# Nanobody variants against the hemocin immunity protein

Target, the hemocin immunity protein: MGVIGPHEGKELDLMLRGLKNLALFYTDYNIPDGFIPYLESGFFKVKKIRINISNKNFFYYYIIYKQKHKRKAKKLSLLLEKSKNCFNSNYERKIGKLLGYSKDDIEFYIETCIYNTINLIP

Starting nanobody, numbered sequentially along its chain: QVQLQESGGGLVQPGGSLRLSCAASGFTFSDYGMSWVRQAPGEGREWVSSIFARDGRTYYADSVKGRFTIARDNVKNTLYLLMDSLKSDDTAVYYCARIQKPIGYYSWGQGTQVTVSS

Modelled complex:
């Protein structure tokens, strides 16, 4: 059985070890401070994406990546936009794979979401 | 704003029972699957149990099956964890978590400490 949140608190270490190509953060879940030296040096890049939910509701996603993964970061940004107002299990699988989650963790997350009515954003 | 407030933790003897509560506000509680996750000192977070919104289906980690019961009250917007037959290995901070997009993150409460010692 998969777990929920298997990379939480570990994103920097996993990226430095090459086990995670992209990290995703958002407005109410800020980029952890450990990333700051790597962002300042240019070792990691950040792509900031504004997601508009309704007339006055929006938030930002922050995609952290190495330059060699710029195409994957762009692909992730497009999938996040496509999935912003709906639940699509194929999009969620692609998002999870780009973020480096295991198949078991991805399928567990999707199973949990399918039984909810929710296509909600943080 | 999503808010989750756990309560009901405390000191209990092995074999004892405890009920944790999580008060939810700032979202339509009945639309979301919910989980309990715990963290023992010096360890990572461990998933304990989940309950789904629509069908109320429940799932448990092997370490707690038969001893713990997850439940929800959609009228009171409250999530529960009923813990029986507690062991010292259950000592941890217990977090209420809302399952949400994007994958890999939740809305978390502040946690409530459960200590099982003789």
């Amino acid at each position: 059985m998969g777990v929920i949140g298997p990379h939480e608190g570990k994103e920097l270490d996993l990226m430095l070890r090459g086990l995670k190509n992209l990290a995703l953060f958002y407005t109410d879940y800020n980029i952890p401070d450990g990333f700051i030296p790597y962002l300042e040096s240019g070792f990691f890049k950040v792509k900031k994406i504004r997601i508009n939910i309704s007339n006055k509701n929006f938030f930002y996603y922050y995609i952290i990546y190495k330059q060699k993964h710029k195409r994957k970061a762009k692909k992730l940004s497009l999938l996040l936009e496509k999935s912003k107002n709906c639940f699509n299990s194929n999009y969620e699988r692609k998002i999870g794979k780009l973020l480096g989650y295991s198949k078991d963790d991805i399928e567990f997350y999707i199973e949990t979401c399918i039984y909810n009515t929710i296509n909600l954003i943080p | 704003q999503v808010q989750l407030q756990e309560s009901g933790g405390g000191l209990v003897q092995p074999g004892g029972s405890l009920r944790l509560s999580c008060a939810a506000s700032g979202f339509t509680f009945s639309d979301y699957g919910m989980s309990w996750v715990r963290q023992a000192p010096g360890e990572g977070r461990e998933w304990v149990s989940s309950i789904f919104a629509r069908d109320g289906r429940t799932y448990y980690a092997d370490s707690v099956k038969g001893r713990f019961t997850i439940a929800r009250d959609n009228v009171k917007n409250t999530l529960y964890l009923l813990m029986d037959s507690l062991k010292s290995d259950d000592t941890a901070v217990y977090y209420c978590a809302r399952i949400q997009k994007p994958i890999g993150y939740y809305s978390w409460g502040q946690g409530t400490q459960v200590t099982v010692s003789s």

Every structure and binding outcome here is computed rather than measured.

## Step 1: P102S

Q: In the computational model, does P102S in the binder's CDR3 tighten or loosen the complex?

A: It loosens the modelled complex greatly, so the starting design remains the incumbent, the best so far. P102 rests against target L24, Y26 and Y61, whereas the serine variant cannot be placed reliably. A small polar side chain probably replaces neither proline's nonpolar surface nor its restraint on the loop.

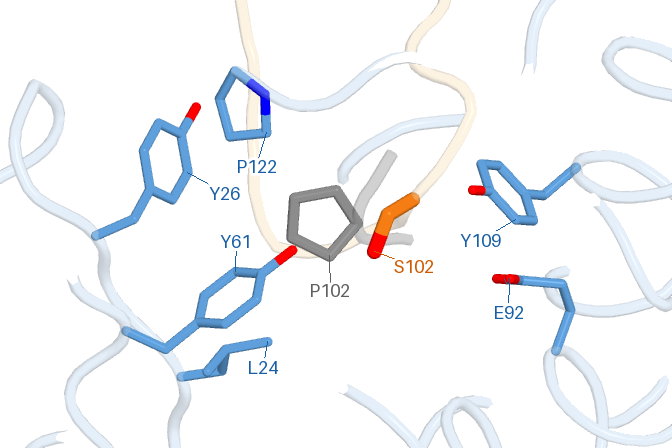
P102S laid onto the starting pose, with the old side chain gray, the new one orange and target residues, including L24, Y26 and Y61, blue. These views use one predicted model apiece and draw its polar contacts as dashes; the description keeps to bonds found in a majority of the models.

## Step 2: Y105S

Q: Does Y105S in CDR3 improve complementarity with the target?

A: Yes, predicted binding improves, and Y105S is carried forward. The tyrosine hydrogen-bonds to target E11 and the L24 backbone and lies against F25, Y26 and Y29. Serine keeps only the Y26 contact. Nearby, binder Q100 gains a backbone hydrogen bond to target Y109, and binder P102 trades target Y26 for L80, although salt bridges to target E8 and E92 are lost. Removing the ring may let the loop settle better.

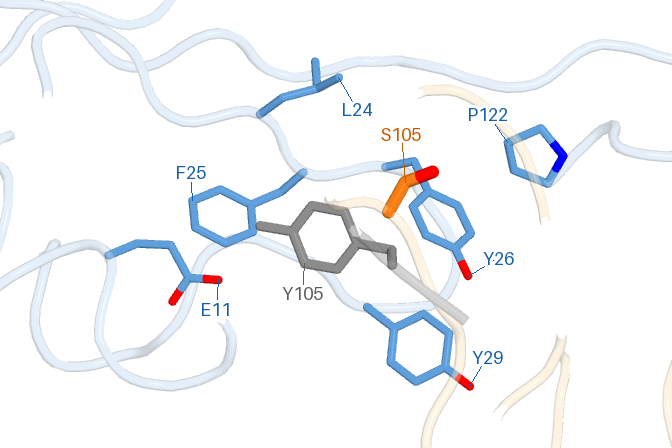
Y105S beside target E11, L24, F25, Y26 and Y29.

## Step 3: G104W

Q: Is G104W in CDR3 an upgrade over the incumbent?

A: No, it is a large predicted downgrade. The glycine only grazes target E8 and Y101, and with tryptophan no dependable binding arrangement emerges. Sparse contact need not mean spare room: the indole may not fit, or the loop may need glycine's backbone freedom.

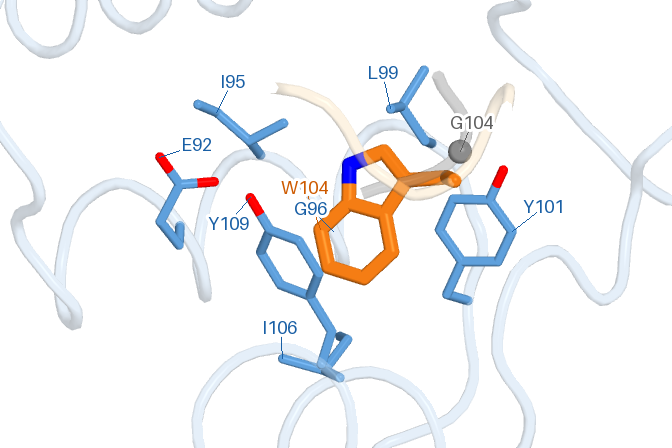
G104W with target I95, L99, Y101 and Y109.

## Step 4: K101G

Q: Is complex formation favoured or disfavoured by K101G in CDR3?

A: It is predicted to be strongly disfavoured. K101 hydrogen-bonds to the backbone of target S83 and C86, while its own backbone bonds to target Y109 and L120. The glycine variant has no trustworthy pose, plausibly because it lacks the long, amine-tipped side chain that reaches those backbone carbonyls.

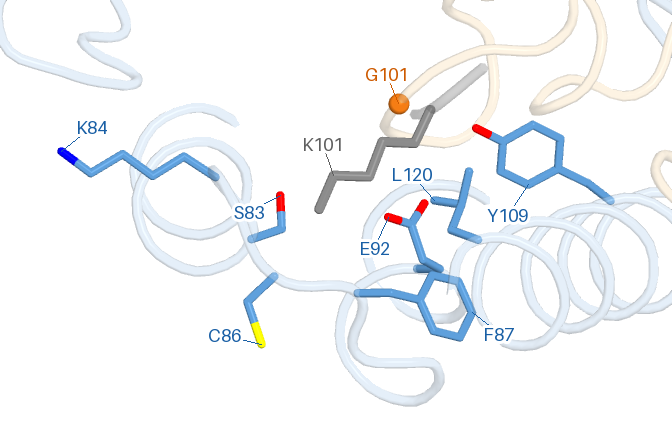
K101G with target S83, C86, Y109 and L120.

## Step 5: Y32S

Q: Does Y32S in CDR1 tighten or loosen the modelled complex?

A: It loosens the modelled complex considerably. Y32 lies against target N119 and L120 and hydrogen-bonds to N119 and the I121 backbone. Serine retains only the N119 bond. Backbone hydrogen bonds from binder G33 to target N116 and from binder K101 to target L120 also disappear, suggesting that the ring helps hold the target's C-terminal stretch in place.

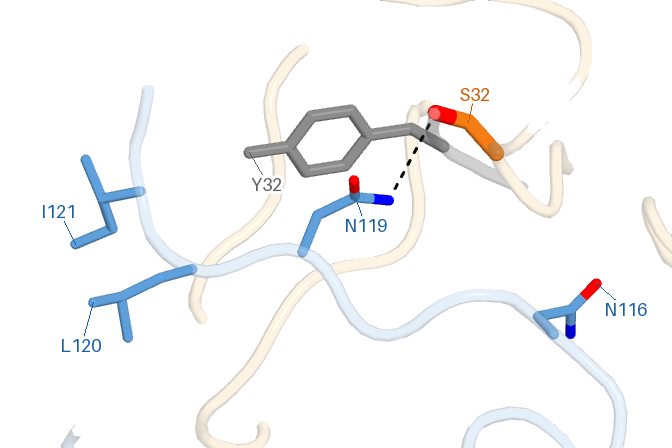
Y32S beside target N116, N119, L120 and I121.

## Step 6: I103F

Q: Does I103F in CDR3 improve the fit at the interface?

A: No, predicted binding is far worse. I103 nestles among target Y101, I106 and Y109, with a backbone hydrogen bond to Y109. The phenylalanine variant cannot be positioned with confidence. Both residues are hydrophobic, so the likely problem is the size and shape of the rigid ring.

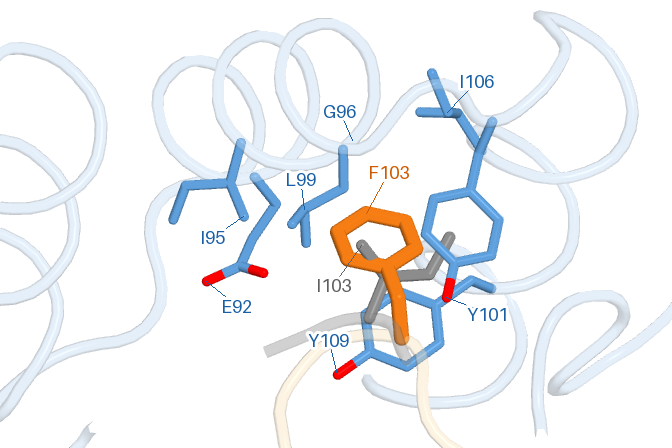
I103F among target G96, Y101, I106 and Y109.

## Step 7: F52R

Q: Is F52R in CDR2 an upgrade over the incumbent?

A: Yes, it is a large predicted upgrade, and the incumbent now carries Y105S and F52R. Phenylalanine leans on target T112 and Y115. Arginine keeps T112 and hydrogen-bonds to the backbone of target E111. Binder Y59 also gains contact with target E111 and T112, while binder Q100 loses its bond to target Y109. A long, positively charged side chain may suit this polar, acidic part of the helix better than a phenyl ring.

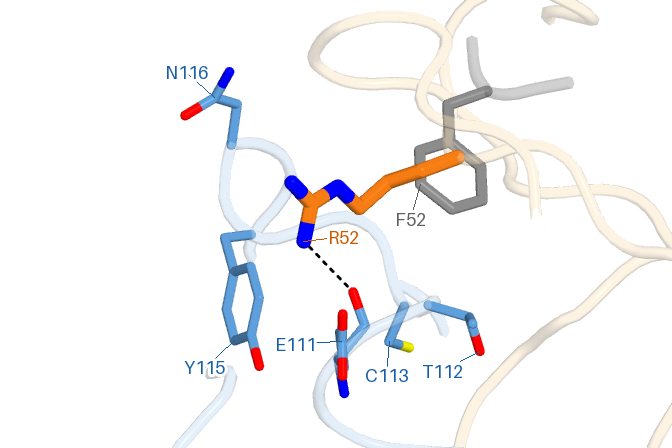
F52R beside target E111, T112 and Y115.

## Step 8: K101W

Q: Does K101W in CDR3 favour or disfavour complex formation?

A: It heavily disfavours it in the prediction. In this incumbent, lysine still bonds to the backbone of target S83, C86 and L120, and lies along E92, L120 and I121. Tryptophan yields no credible pose. Since glycine also fares badly, the site seems to need lysine's slender reach and charged tip, which bulk cannot replace.

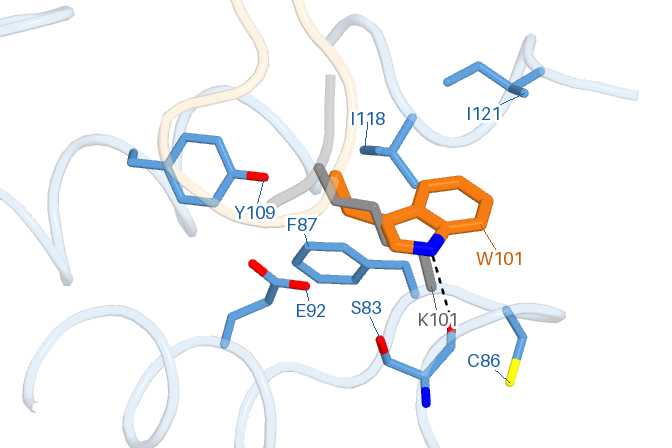
K101W with target S83, C86, E92 and I121.

## Step 9: S50E

Q: In the model, does S50E in CDR2 tighten or loosen the complex?

A: The modelled complex is much looser. Serine only brushes target I4, F108 and T112, and glutamate makes similarly faint contact with T112, Y115 and N116. However, binder R52 loses its hold on target E111 and T112, and binder R57 loses its salt bridge to E111. The added negative charge may compete for these arginines. New contacts from binder D31 and Y32 to target N119 do not compensate.

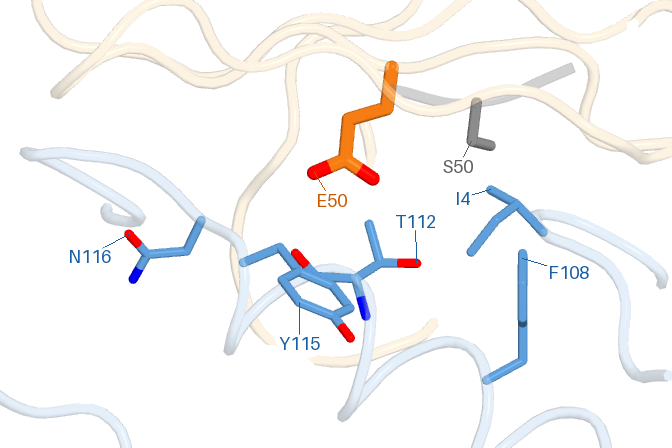
S50E near target F108, T112, Y115 and N116.

## Step 10: I103F

Q: With F52R in place, does I103F improve complementarity?

A: No, computed binding again worsens sharply. Isoleucine still sits against target Y101, I106 and Y109, and phenylalanine again leaves the pose uncertain. The same result on both backgrounds points to a local problem of fit in CDR3.

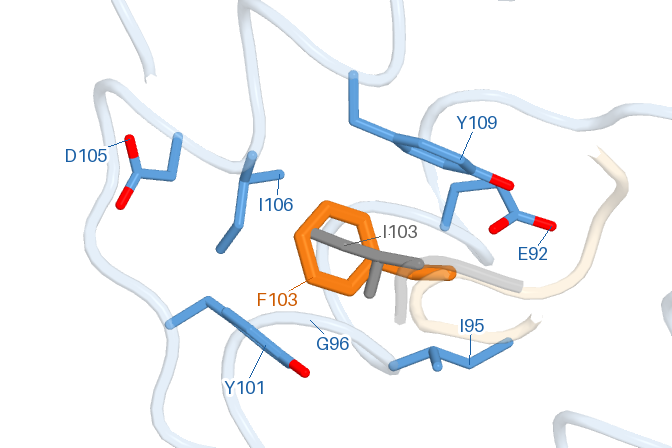
I103F with target Y101, D105, I106 and Y109.

## Step 11: K101G

Q: Is K101G an upgrade now that the incumbent carries R52?

A: No, it remains a steep predicted downgrade. The mutation removes the side chain that reaches target S83 and C86, and no reliable complex is obtained. The gain in CDR2 apparently cannot substitute for this CDR3 anchor.

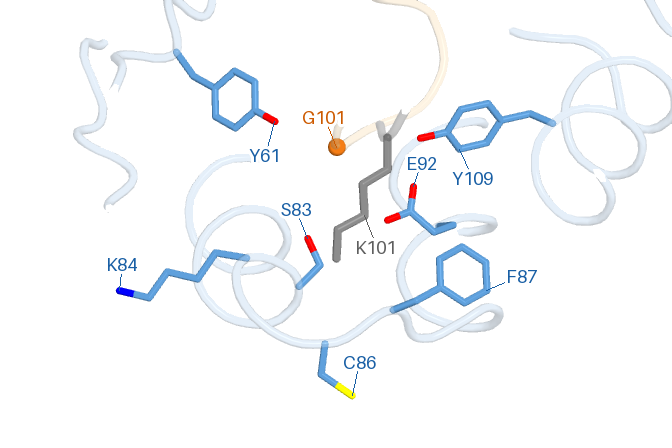
K101G near target S83, C86, F87 and E92.

## Step 12: Q100R

Q: Is complex formation favoured or disfavoured by Q100R in CDR3?

A: It is strongly disfavoured in the model. Like glutamine, arginine hydrogen-bonds to target Y26. It adds packing against target Y26 and P122 and a backbone hydrogen bond to Y109, while binder Y106 picks up target G5. These contacts do not explain the result, and they show that a busier interface need not rank higher.

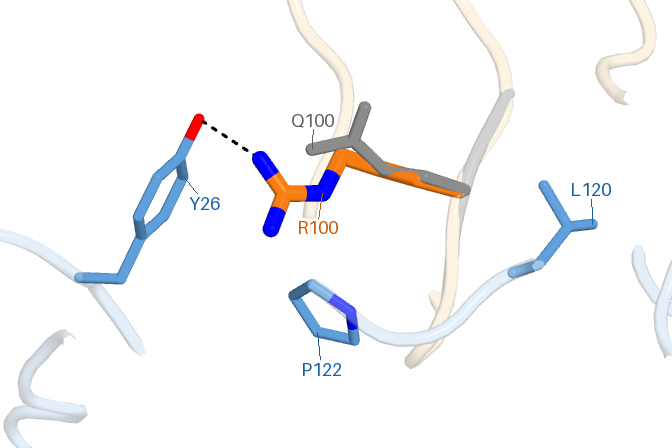
Q100R beside target Y26, L120 and P122.

## Step 13: Y106H

Q: Does Y106H in CDR3 tighten or loosen the computed complex?

A: Neither; predicted binding is about the same, and the incumbent stays. Tyrosine touches target I4 and Y109 and bonds through its backbone to Y26. Histidine keeps only Y109, but binder S105 gains a backbone bond to target Y26, amid other gains and losses. A smaller aromatic ring appears adequate here.

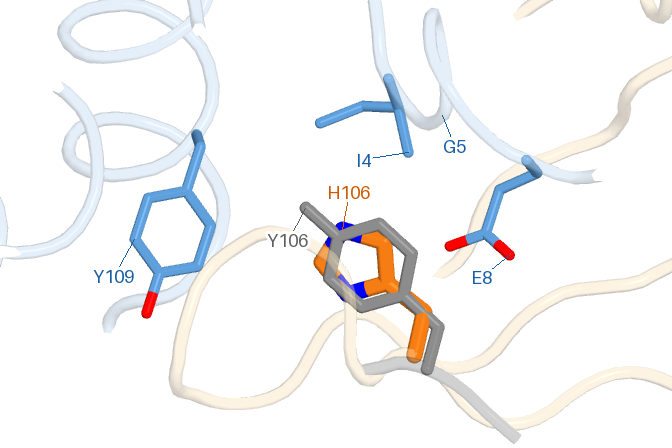
Y106H with target I4, G5, E8 and Y109.

## Step 14: I103M

Q: Does I103M in CDR3 make the interface more complementary?

A: No, predicted binding is much worse. Methionine keeps isoleucine's partners and adds target D105 and a backbone hydrogen bond to Y109. Yet the nanobody shifts: despite some new contacts, binder Y32 leaves target L120, and binder framework residue W47 leaves target V3 and I4. Taken with I103F, this suggests that isoleucine's compact, branched shape matters beyond its hydrophobicity.

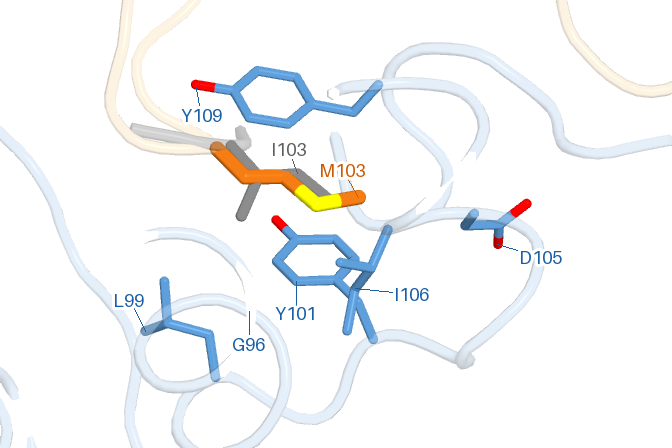
I103M among target Y101, D105, I106 and Y109.

## Step 15: P102M

Q: Is P102M in CDR3 an upgrade for binding?

A: No, it is a major predicted downgrade. Proline now occupies a hydrophobic patch formed by target L24, Y61, L80 and I95, and the methionine variant finds no convincing placement. With polar serine and nonpolar methionine both faring poorly, proline's compact ring and constrained backbone are probably what count.

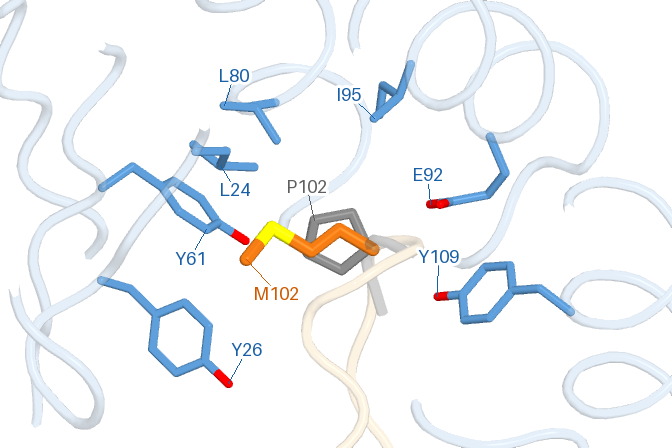
P102M with target L24, Y61, L80 and I95.

## Step 16: Y106V

Q: Does Y106V in CDR3 favour or disfavour the complex?

A: The prediction strongly disfavours it. Valine loses tyrosine's contact with target Y109 and scarcely reaches I4 and Y26. The binder moves, bringing its R52 and Y59 against target N116 while its Y32, R45 and W47 lose target L120, E8 and V3, respectively. Because histidine is tolerated, a flat ring that reaches target Y109 seems to be the useful feature.

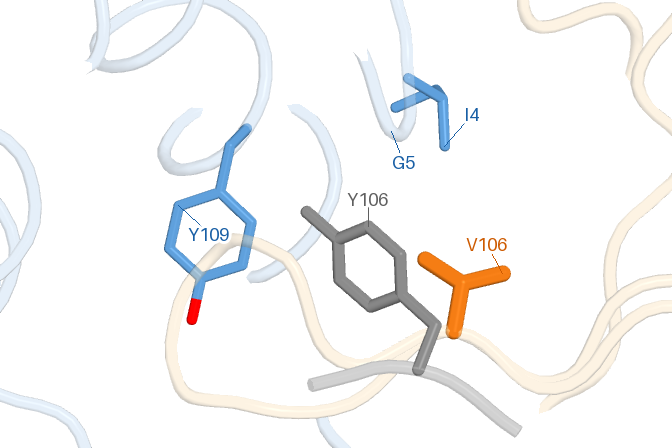
Y106V near target I4, G5 and Y109.

## Step 17: S105K

Q: In the model, does S105K in CDR3 tighten or loosen the complex?

A: Neither; modelled binding is essentially unchanged, so serine stays. Lysine keeps the contact with target Y26 and adds Y61. Nearby changes may offset one another: binder Q100 swaps its hydrogen bond to target Y26 for a backbone bond to Y109, and binder Y106 trades target Y109 for G5. The position seems to accept a long side chain if it is flexible.

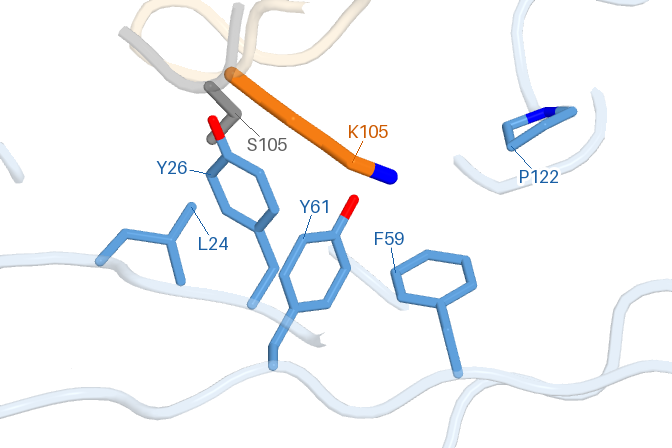
S105K beside target L24, Y26 and Y61.

## Step 18: D31T

Q: Does D31T in CDR1 improve complementarity with the target?

A: No, predicted binding is about the same, and the mutation is not kept. Aspartate skims target T117 and L120, whereas threonine rests on I118. Losing the charge and gaining this contact has little net effect, as might be expected at the rim of an interface.

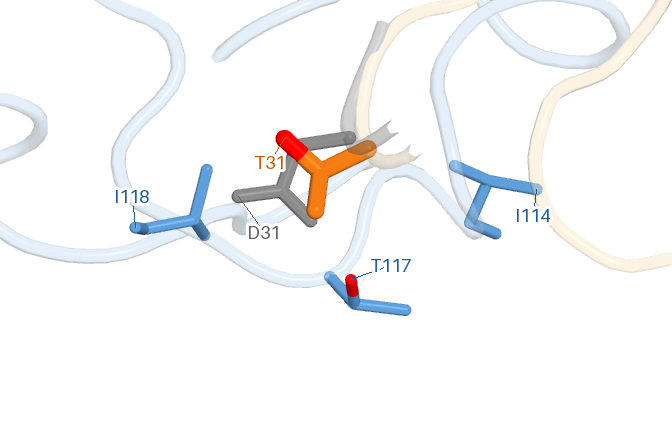
D31T near target I114, T117 and I118.

## The best design and what the target wants

The final incumbent carries Y105S and F52R. Its predicted binding is far better than the starting design's, and its interface is modelled with confidence.

Final nanobody: QVQLQESGGGLVQPGGSLRLSCAASGFTFSDYGMSWVRQAPGEGREWVSSIRARDGRTYYADSVKGRFTIARDNVKNTLYLLMDSLKSDDTAVYYCARIQKPIGSYSWGQGTQVTVSS

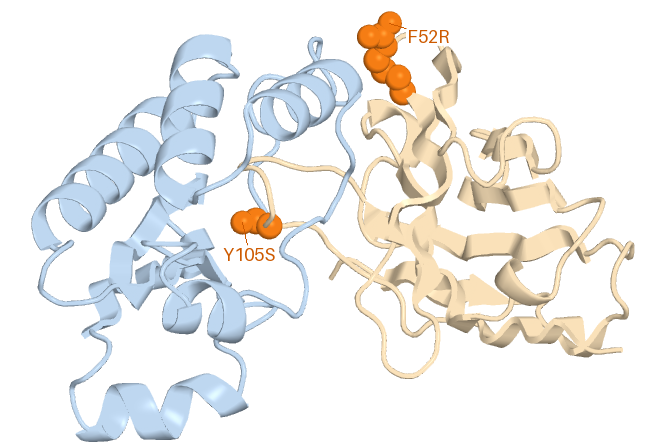
The whole final complex, with the target pale blue, the binder pale orange and the side chains from Y105S and F52R as orange spheres.

The predictions favour an interface built around binder CDR3. It needs lysine at 101 to reach the backbone of target S83 and C86, proline at 102 against target L24, Y61, L80 and I95, and isoleucine at 103 among target Y101, I106 and Y109. Around this core, they favour glutamine at 100, glycine at 104, serine or lysine over tyrosine at 105, and a tyrosine or histidine ring at 106.

Outside CDR3, they favour tyrosine at binder position 32 against target L120 and arginine at 52 beside target E111 and T112, while position 31 accepts aspartate or threonine. Binder R45, W47, R57, Y59, I99 and W108 also contact the target, but no step tests them.

The changes to avoid, on these predictions, are glutamate at 50, arginine at 100, tryptophan at 104, small side chains in place of the rings at 32 and 106, and every replacement tried at 101 to 103, including those that keep a hydrophobic position hydrophobic.